# Interface substitutions in a minibinder against a UrcA family protein

The target is a UrcA family protein from Citromicrobium.

Target sequence: MRVFCLFAMASVAISGAQAGSIATGPFYLTYEDQALQPKSDHAFGVIDDVVASVPNARIYACALDETLPRAGERLERVRARLSETVAERAELDVKAQCPEPVVAAVPTSVDETSLVLWIDLSTAG

Starting minibinder: PSPRARRLIERALEIMKQMLDDPSGAEVLVGHGVIPRETAEDPNALEIIRASLEKGSENALEALVRFLNHLRGKWLRAKAAQQ

Computed backbone of the complex, before any changes:
Amino acid sequence: MRVFCLFAMASVAISGAQAGSIATGPFYLTYEDQALQPKSDHAFGVIDDVVASVPNARIYACALDETLPRAGERLERVRARLSETVAERAELDVKAQCPEPVVAAVPTSVDETSLVLWIDLSTAG
Amino acid sequence: PSPRARRLIERALEIMKQMLDDPSGAEVLVGHGVIPRETAEDPNALEIIRASLEKGSENALEALVRFLNHLRGKWLRAKAAQQ
Repeated sequence: MRVFCLFAMASVAISGAQAGSIATGPFYLTYEDQALQPKSDHAFGVIDDVVASVPNARIYACALDETLPRAGERLERVRARLSETVAERAELDVKAQCPEPVVAAVPTSVDETSLVLWIDLSTAG
Repeated sequence: PSPRARRLIERALEIMKQMLDDPSGAEVLVGHGVIPRETAEDPNALEIIRASLEKGSENALEALVRFLNHLRGKWLRAKAAQQ
């Protein structure tokens, strides 16, 4: 069991990448077997809404385990989709591997093949 | 917190209280990742939320209030359409 609930991430007020930041998410993109599209596109809809309504958001995406067979291809498709949304209005930070604090926070019910997305509402540029 | 941050916190709490008083509003907050489901179901939700907001910067709080206003608008329109 992971000890850390993303109160850092789920604590909307404080758990972005910086002190004083507020984040939304996390969202987990889950996949069937060899699929390159996630089972649900809900997270992309939320991100579209944030970018449309909030200036200077920063969008994060990463794989829980970059070493798994489809991780790179799935993440590249996510990067491409998010790049369309953010354009010049927001920042996008895509890492091949989620940082250890993020991994430690993920509930054990979340499949290791998942990707993690979240939004920091507070970045000033 | 600054006086402006305090007003932003109260505004955010006001919007979230309105939404949390209705199960459909709570689902919008949870579904958009504003609060975890565990918090939405906690009888002390607003105190938990307040504690978190008090750590937010003025810029983060302003962004949150903008997003909450957007979410509330969507929620109210969806409710009206169900009438």

All structures and binding outcomes described here are computed predictions, not measurements.

## The binder's central loop, helix 2 and helix 5

The first candidate carries the swap G56L, and its predicted effect on binding is strongly unfavorable. In the starting design, binder G56 lies in a loop that grazes target A13, G20 and I22. With leucine there, the binder cannot be placed reliably on the target. The loop may need the small size or backbone freedom of glycine. The starting design remains the parent, the best design so far and the basis for the next swap.

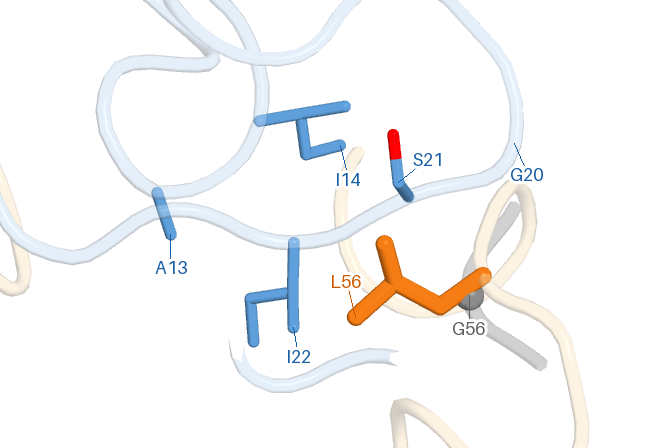
G56L near target A13, G20 and I22, with the old side chain in gray, the new one in orange and target residues in blue. Throughout, dashed lines are the polar contacts of just the one model drawn; the description keeps to bonds found in a majority of the models.

Once S24E is made, the modelled interaction stays about as strong as in the parent. Neither serine nor glutamate at this helix 2 position keeps a lasting contact with the target, which probably explains the tolerance, although the binder's placement shifts. The swap is not kept.

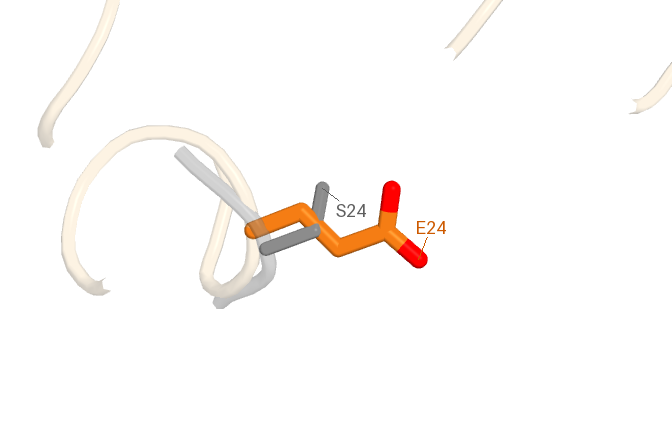
S24E, with no target residue close enough to be drawn.

With F67W, predicted binding suffers severely. Binder F67, on helix 5, nestles among target T24, D49, V50 and V54, whereas the tryptophan candidate has no dependable bound arrangement. Both side chains are aromatic, so the likely difficulty is fitting the larger indole into a site that suits a phenyl ring. F67 stays.

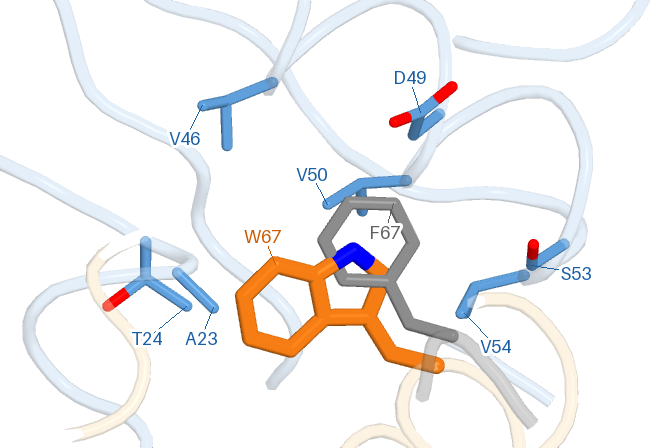
F67W among target T24, D49, V50 and V54.

For the helix 5 pair A60G/A63V, the prediction is highly unfavorable. In the parent, binder A60 rests against target S21, I22 and S122, and binder A63 against target L121. After the swaps, no convincing complex emerges. Glycine could loosen the helix and branched valine could crowd a close fit, but their effects cannot be separated. Both alanines are retained.

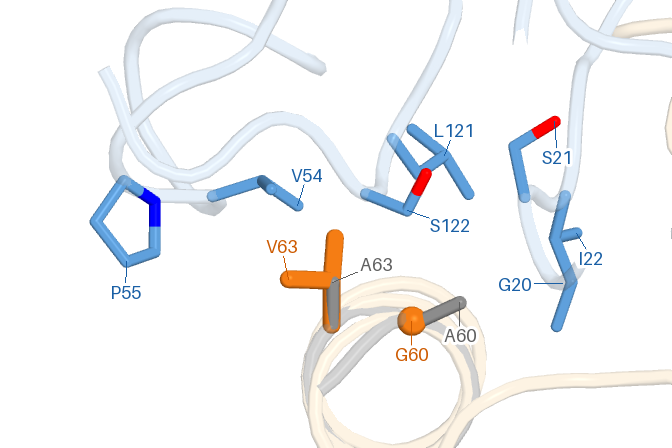
A60G/A63V laid onto the parent's pose, near target S21, I22, L121 and S122.

Once R66E/K74Q is introduced on helix 5, the computed interaction is badly undermined. Binder R66 lies against target P55, and binder K74 forms a salt bridge with target D49; their replacements only brush the target. The binder shifts, parting its A63 from target L121, its F67 from target T24 and its H70 from target D49. Removing positive charge near an aspartate is a plausible cause, though neither swap is isolated. The pair is discarded.

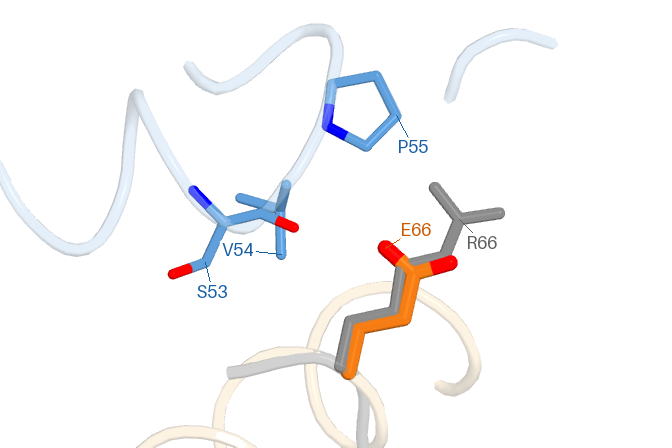
R66E beside target S53, V54 and P55.

In the case of N59E, predicted binding improves. Asparagine at this helix 5 position skims target S122, and glutamate makes similarly faint contact with target S122 and A124. The clearer changes lie elsewhere: in a shifted pose, binder H32 gains a hydrogen bond to target D49, and binder F67 reaches target L121. The benefit may therefore be indirect. This candidate becomes the parent.

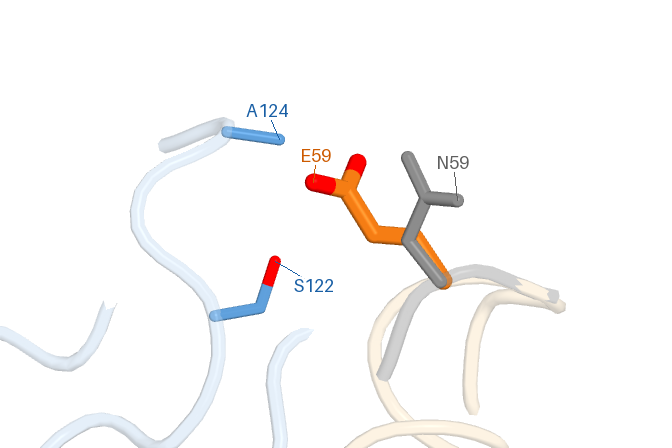
N59E near target S122 and A124.

## Helices 2 to 4 of the binder

S52E, on helix 4, is judged strongly unfavorable for predicted binding. In the current parent the serine sits against target F7, while glutamate meets target C5 and L6 instead. Binder S57 loses a hydrogen bond to the backbone of target G20, and binder A60 and F67 lose contact with target S21 and L121, respectively. A carboxylate may be poorly suited to this hydrophobic stretch of the target. Serine is retained.

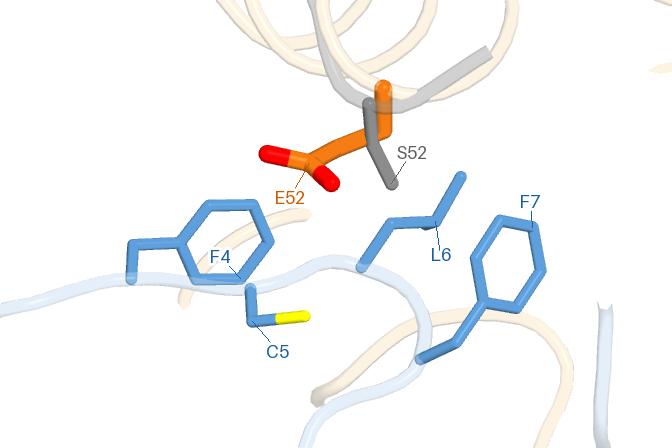
S52E beside target F4, C5, L6 and F7.

Once G31Y/T39L is made, the modelled interaction is strengthened. Binder G31, on helix 2, offers only a backbone hydrogen bond to target H42. Tyrosine keeps that bond and lays its side chain against target H42 and V46. Binder position 39, on helix 3, has no persistent target contact before or after, and binder S57 gives up a hydrogen bond to target G20. The added packing is an attractive explanation, but leucine might also stabilize its helix, so the gain belongs to the pair. Both swaps join N59E in the parent.

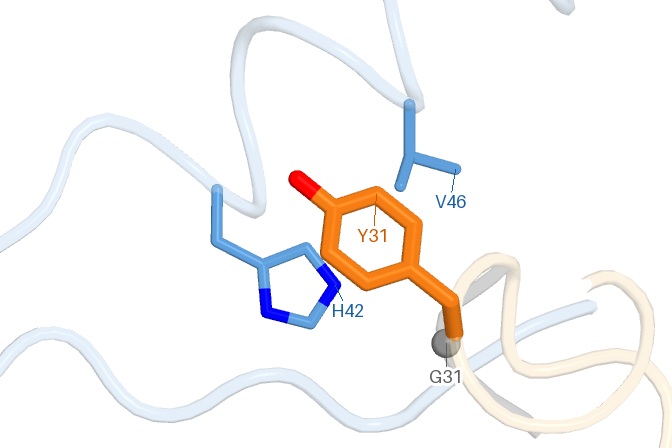
G31Y next to target H42 and V46.

## Around target I22 and the target's C-terminal loop

With G56W/E59M, predicted binding suffers greatly. Glancing contacts become closer ones, as binder W56 presses on target I22 and binder M59 on target T123. The binder moves, bringing its P36 onto target L6 and its R66 onto target P55. At the same time, binder H32, L61 and L64 lose their packing with target D49, I22 and L121, respectively. Taken with G56L, this suggests that bulk at position 56 disturbs the fit, although methionine may contribute. Neither swap is kept.

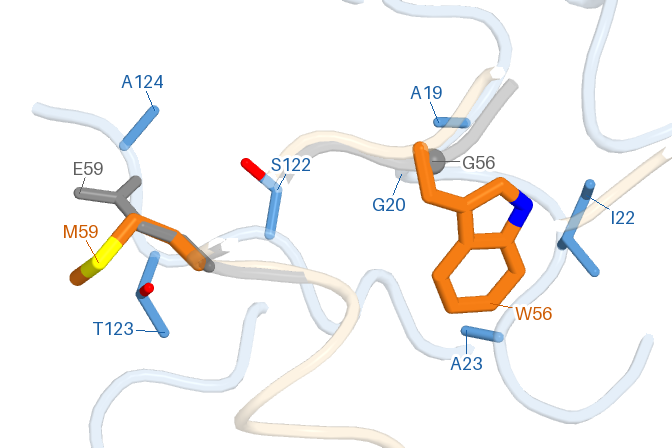
G56W/E59M near target G20, I22, S122, T123 and A124.

For L64W, the computed verdict is strongly unfavorable. This helix 5 leucine contacts target I22 and L121, and tryptophan extends the footprint to target A23 and T24. Although binder R66 also gains target P55, binder H32 and F67 lose their packing against target D49, and binder A60 leaves target S21. The larger ring appears to win its contacts at the expense of the surrounding interface. Leucine stays.

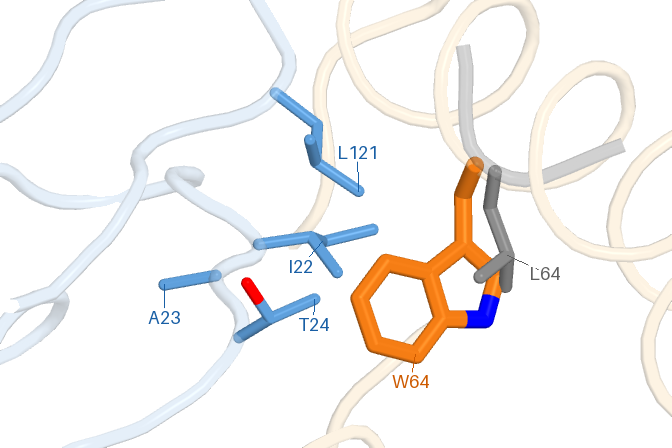
L64W among target I22, A23, T24 and L121.

## The interface rim and the target helix bearing D49

Once Y31V/P36K is made, the predicted interaction is sharply weakened. Valine retains the backbone hydrogen bond and packing with target H42 but does not reach target V46. Binder P36, a loop residue with no stable contact in the parent, becomes a lysine that lies along target F7 and A8 and forms a backbone hydrogen bond with the former.

Binder L39, S57 and A60 also gain contacts, while binder H32 and K74 lose packing with target D49 and binder F67 leaves target L121. Valine's modest helix propensity or the loss of proline's rigidity could be responsible, and the contacts do not decide between them. The parent is unchanged.

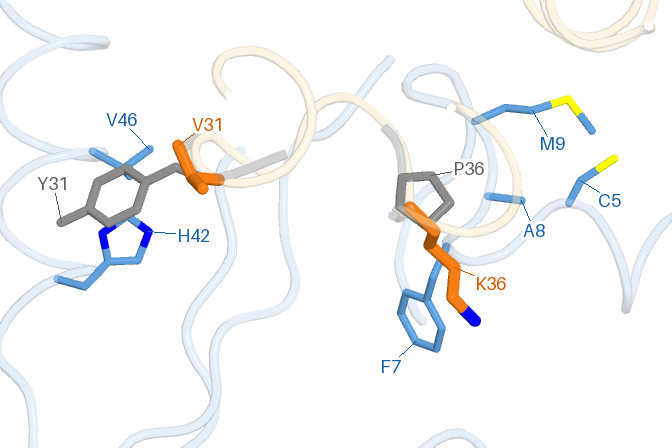
Y31V/P36K with target F7, A8, H42 and V46.

As for E59L, predicted binding is essentially unaffected. Leucine settles against target A124, which glutamate only grazes. Binder R66 gains contact with target P55, while binder H32 and F67 lose packing with target D49 and L121, respectively. These changes may offset one another, and the result suggests that position 59 does not require a negative charge. Glutamate is carried forward.

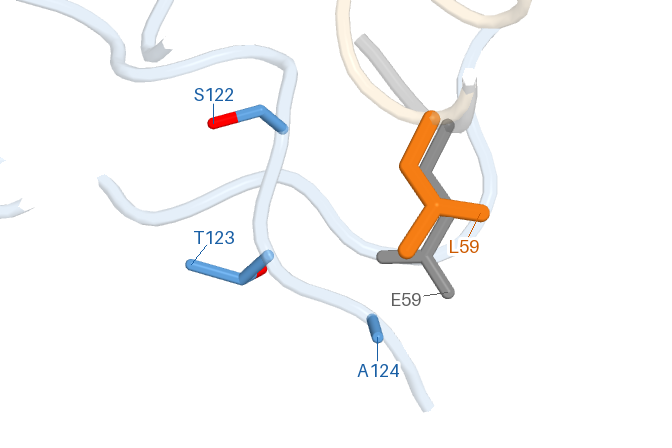
E59L beside target S122, T123 and A124.

The predicted effect of R66L on binding is neutral. In this parent, the arginine only skirts target S53 and P55. Leucine fits more closely against that proline, a reasonable nonpolar pairing, but brings no evident advantage. Positive charge thus seems dispensable at binder position 66, though this does not establish whether a negative charge is tolerated. The parent keeps arginine.

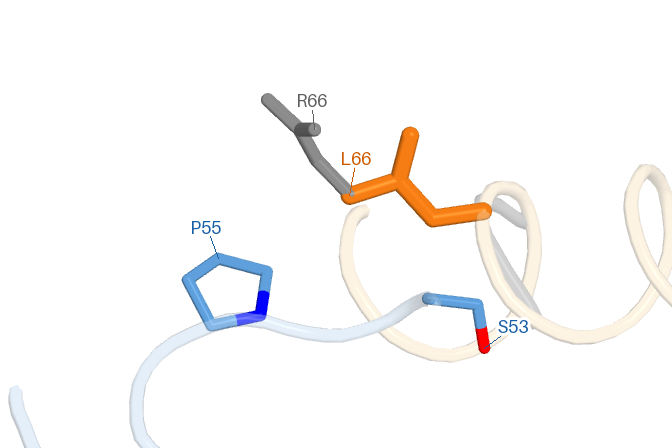
R66L near target S53 and P55.

Once S52R is made, the modelled interaction is preserved at about the parent's level. Binder S52 has no consistent target contact in this parent, and arginine makes only a slight one with target S15, while binder H32 loses its packing against target D49. The contrast with S52E suggests that the sign of the charge matters more than length, although the two swaps are made in different parents. Serine again stays.

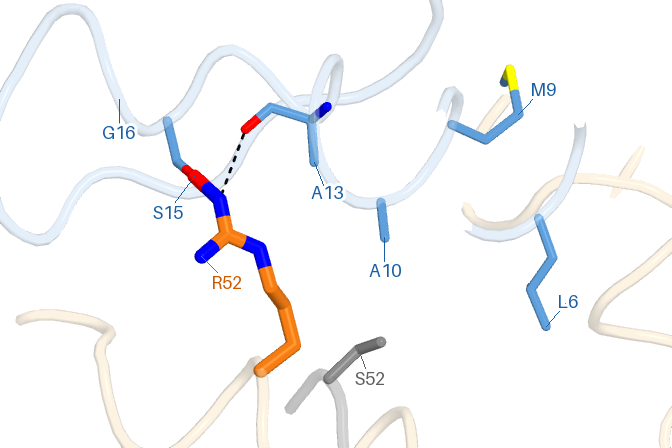
S52R near target M9, A10, A13 and S15.

With H70Y, computed binding improves. Histidine at this helix 5 position hydrogen bonds to target D49 and lies against target D49 and S53. Tyrosine preserves these interactions and extends to target A52. Binder K74 loses some packing with target D49 but keeps its salt bridge. The longer aromatic side chain probably covers more of the target helix while still satisfying the aspartate. This candidate becomes the parent.

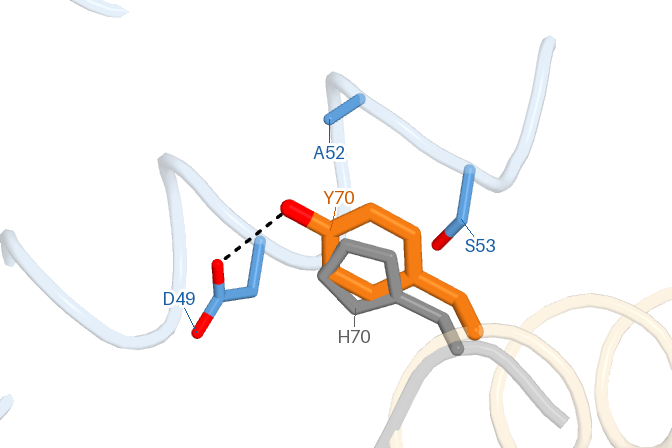
H70Y against target D49, A52 and S53.

For Y31R, the prediction is neutral. Arginine keeps the backbone hydrogen bond and packing with target H42, and adds a further hydrogen bond to it, but gives up tyrosine's contact with target V46. A polar interaction may be compensating for lost nonpolar contact, so an aromatic ring does not appear essential here. Tyrosine is retained.

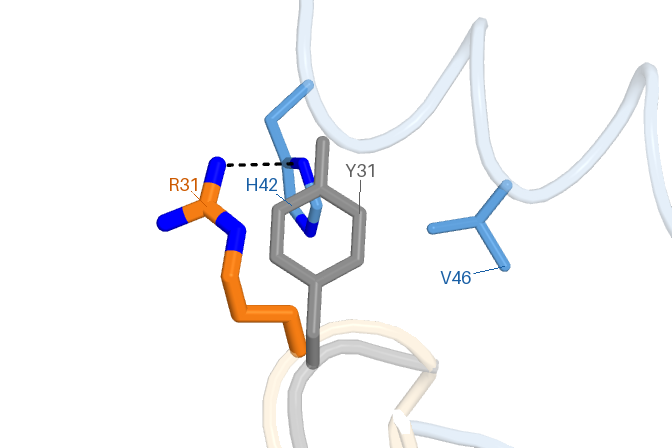
Y31R beside target H42 and V46.

## What the target asks of a binder

The best design overall carries G31Y/T39L/N59E/H70Y. It is predicted to bind far better than the starting design, and its interface is modelled with confidence.

Final sequence: PSPRARRLIERALEIMKQMLDDPSGAEVLVYHGVIPRELAEDPNALEIIRASLEKGSEEALEALVRFLNYLRGKWLRAKAAQQ

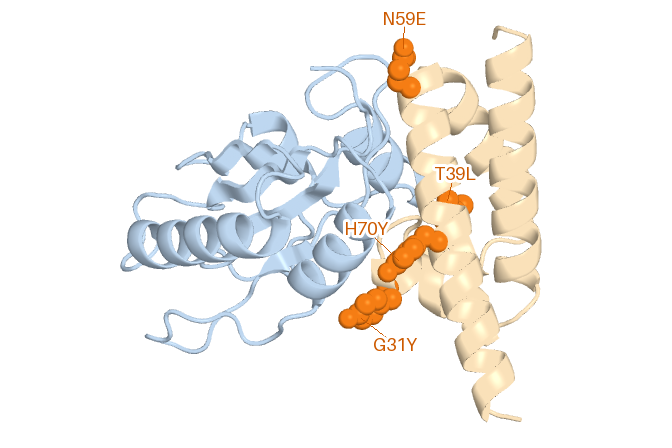
The whole final complex, with the target in pale blue, the binder in pale orange and side chains that differ from the start as orange spheres.

The predictions favor a closely fitted nonpolar face on binder helix 5. Binder A60, L61, A63 and L64 cover the target surface around I22 and L121, while binder F67 spans target T24, D49, V50, V54 and L121. Fit seems to matter more than bulk: tryptophan is strongly disfavored at positions 64 and 67, as is the combination A60G/A63V. In the binder's loops, G33 and S57 form backbone hydrogen bonds with target G25 and G20, respectively, and position 56 is best left as glycine.

Target D49 is the polar center of the modelled interface, with hydrogen bonds from binder H32 and Y70 and a salt bridge from binder K74. The predictions favor tyrosine over histidine at position 70 and argue against R66E/K74Q, which removes that bridge. Along the same target helix, H42 is served about equally by tyrosine or arginine at binder position 31, whereas Y31V/P36K is best avoided.

The rim allows more latitude. Binder position 59 accepts glutamate or leucine, with glutamate favored over the original asparagine, and position 66 accepts arginine or leucine. Position 52 tolerates serine or arginine but disfavors glutamate. New local contacts alone are a poor guide, since several candidates gain them and still fare far worse. The predictions favor additions that leave the nonpolar face of helix 5 seated and target D49 engaged.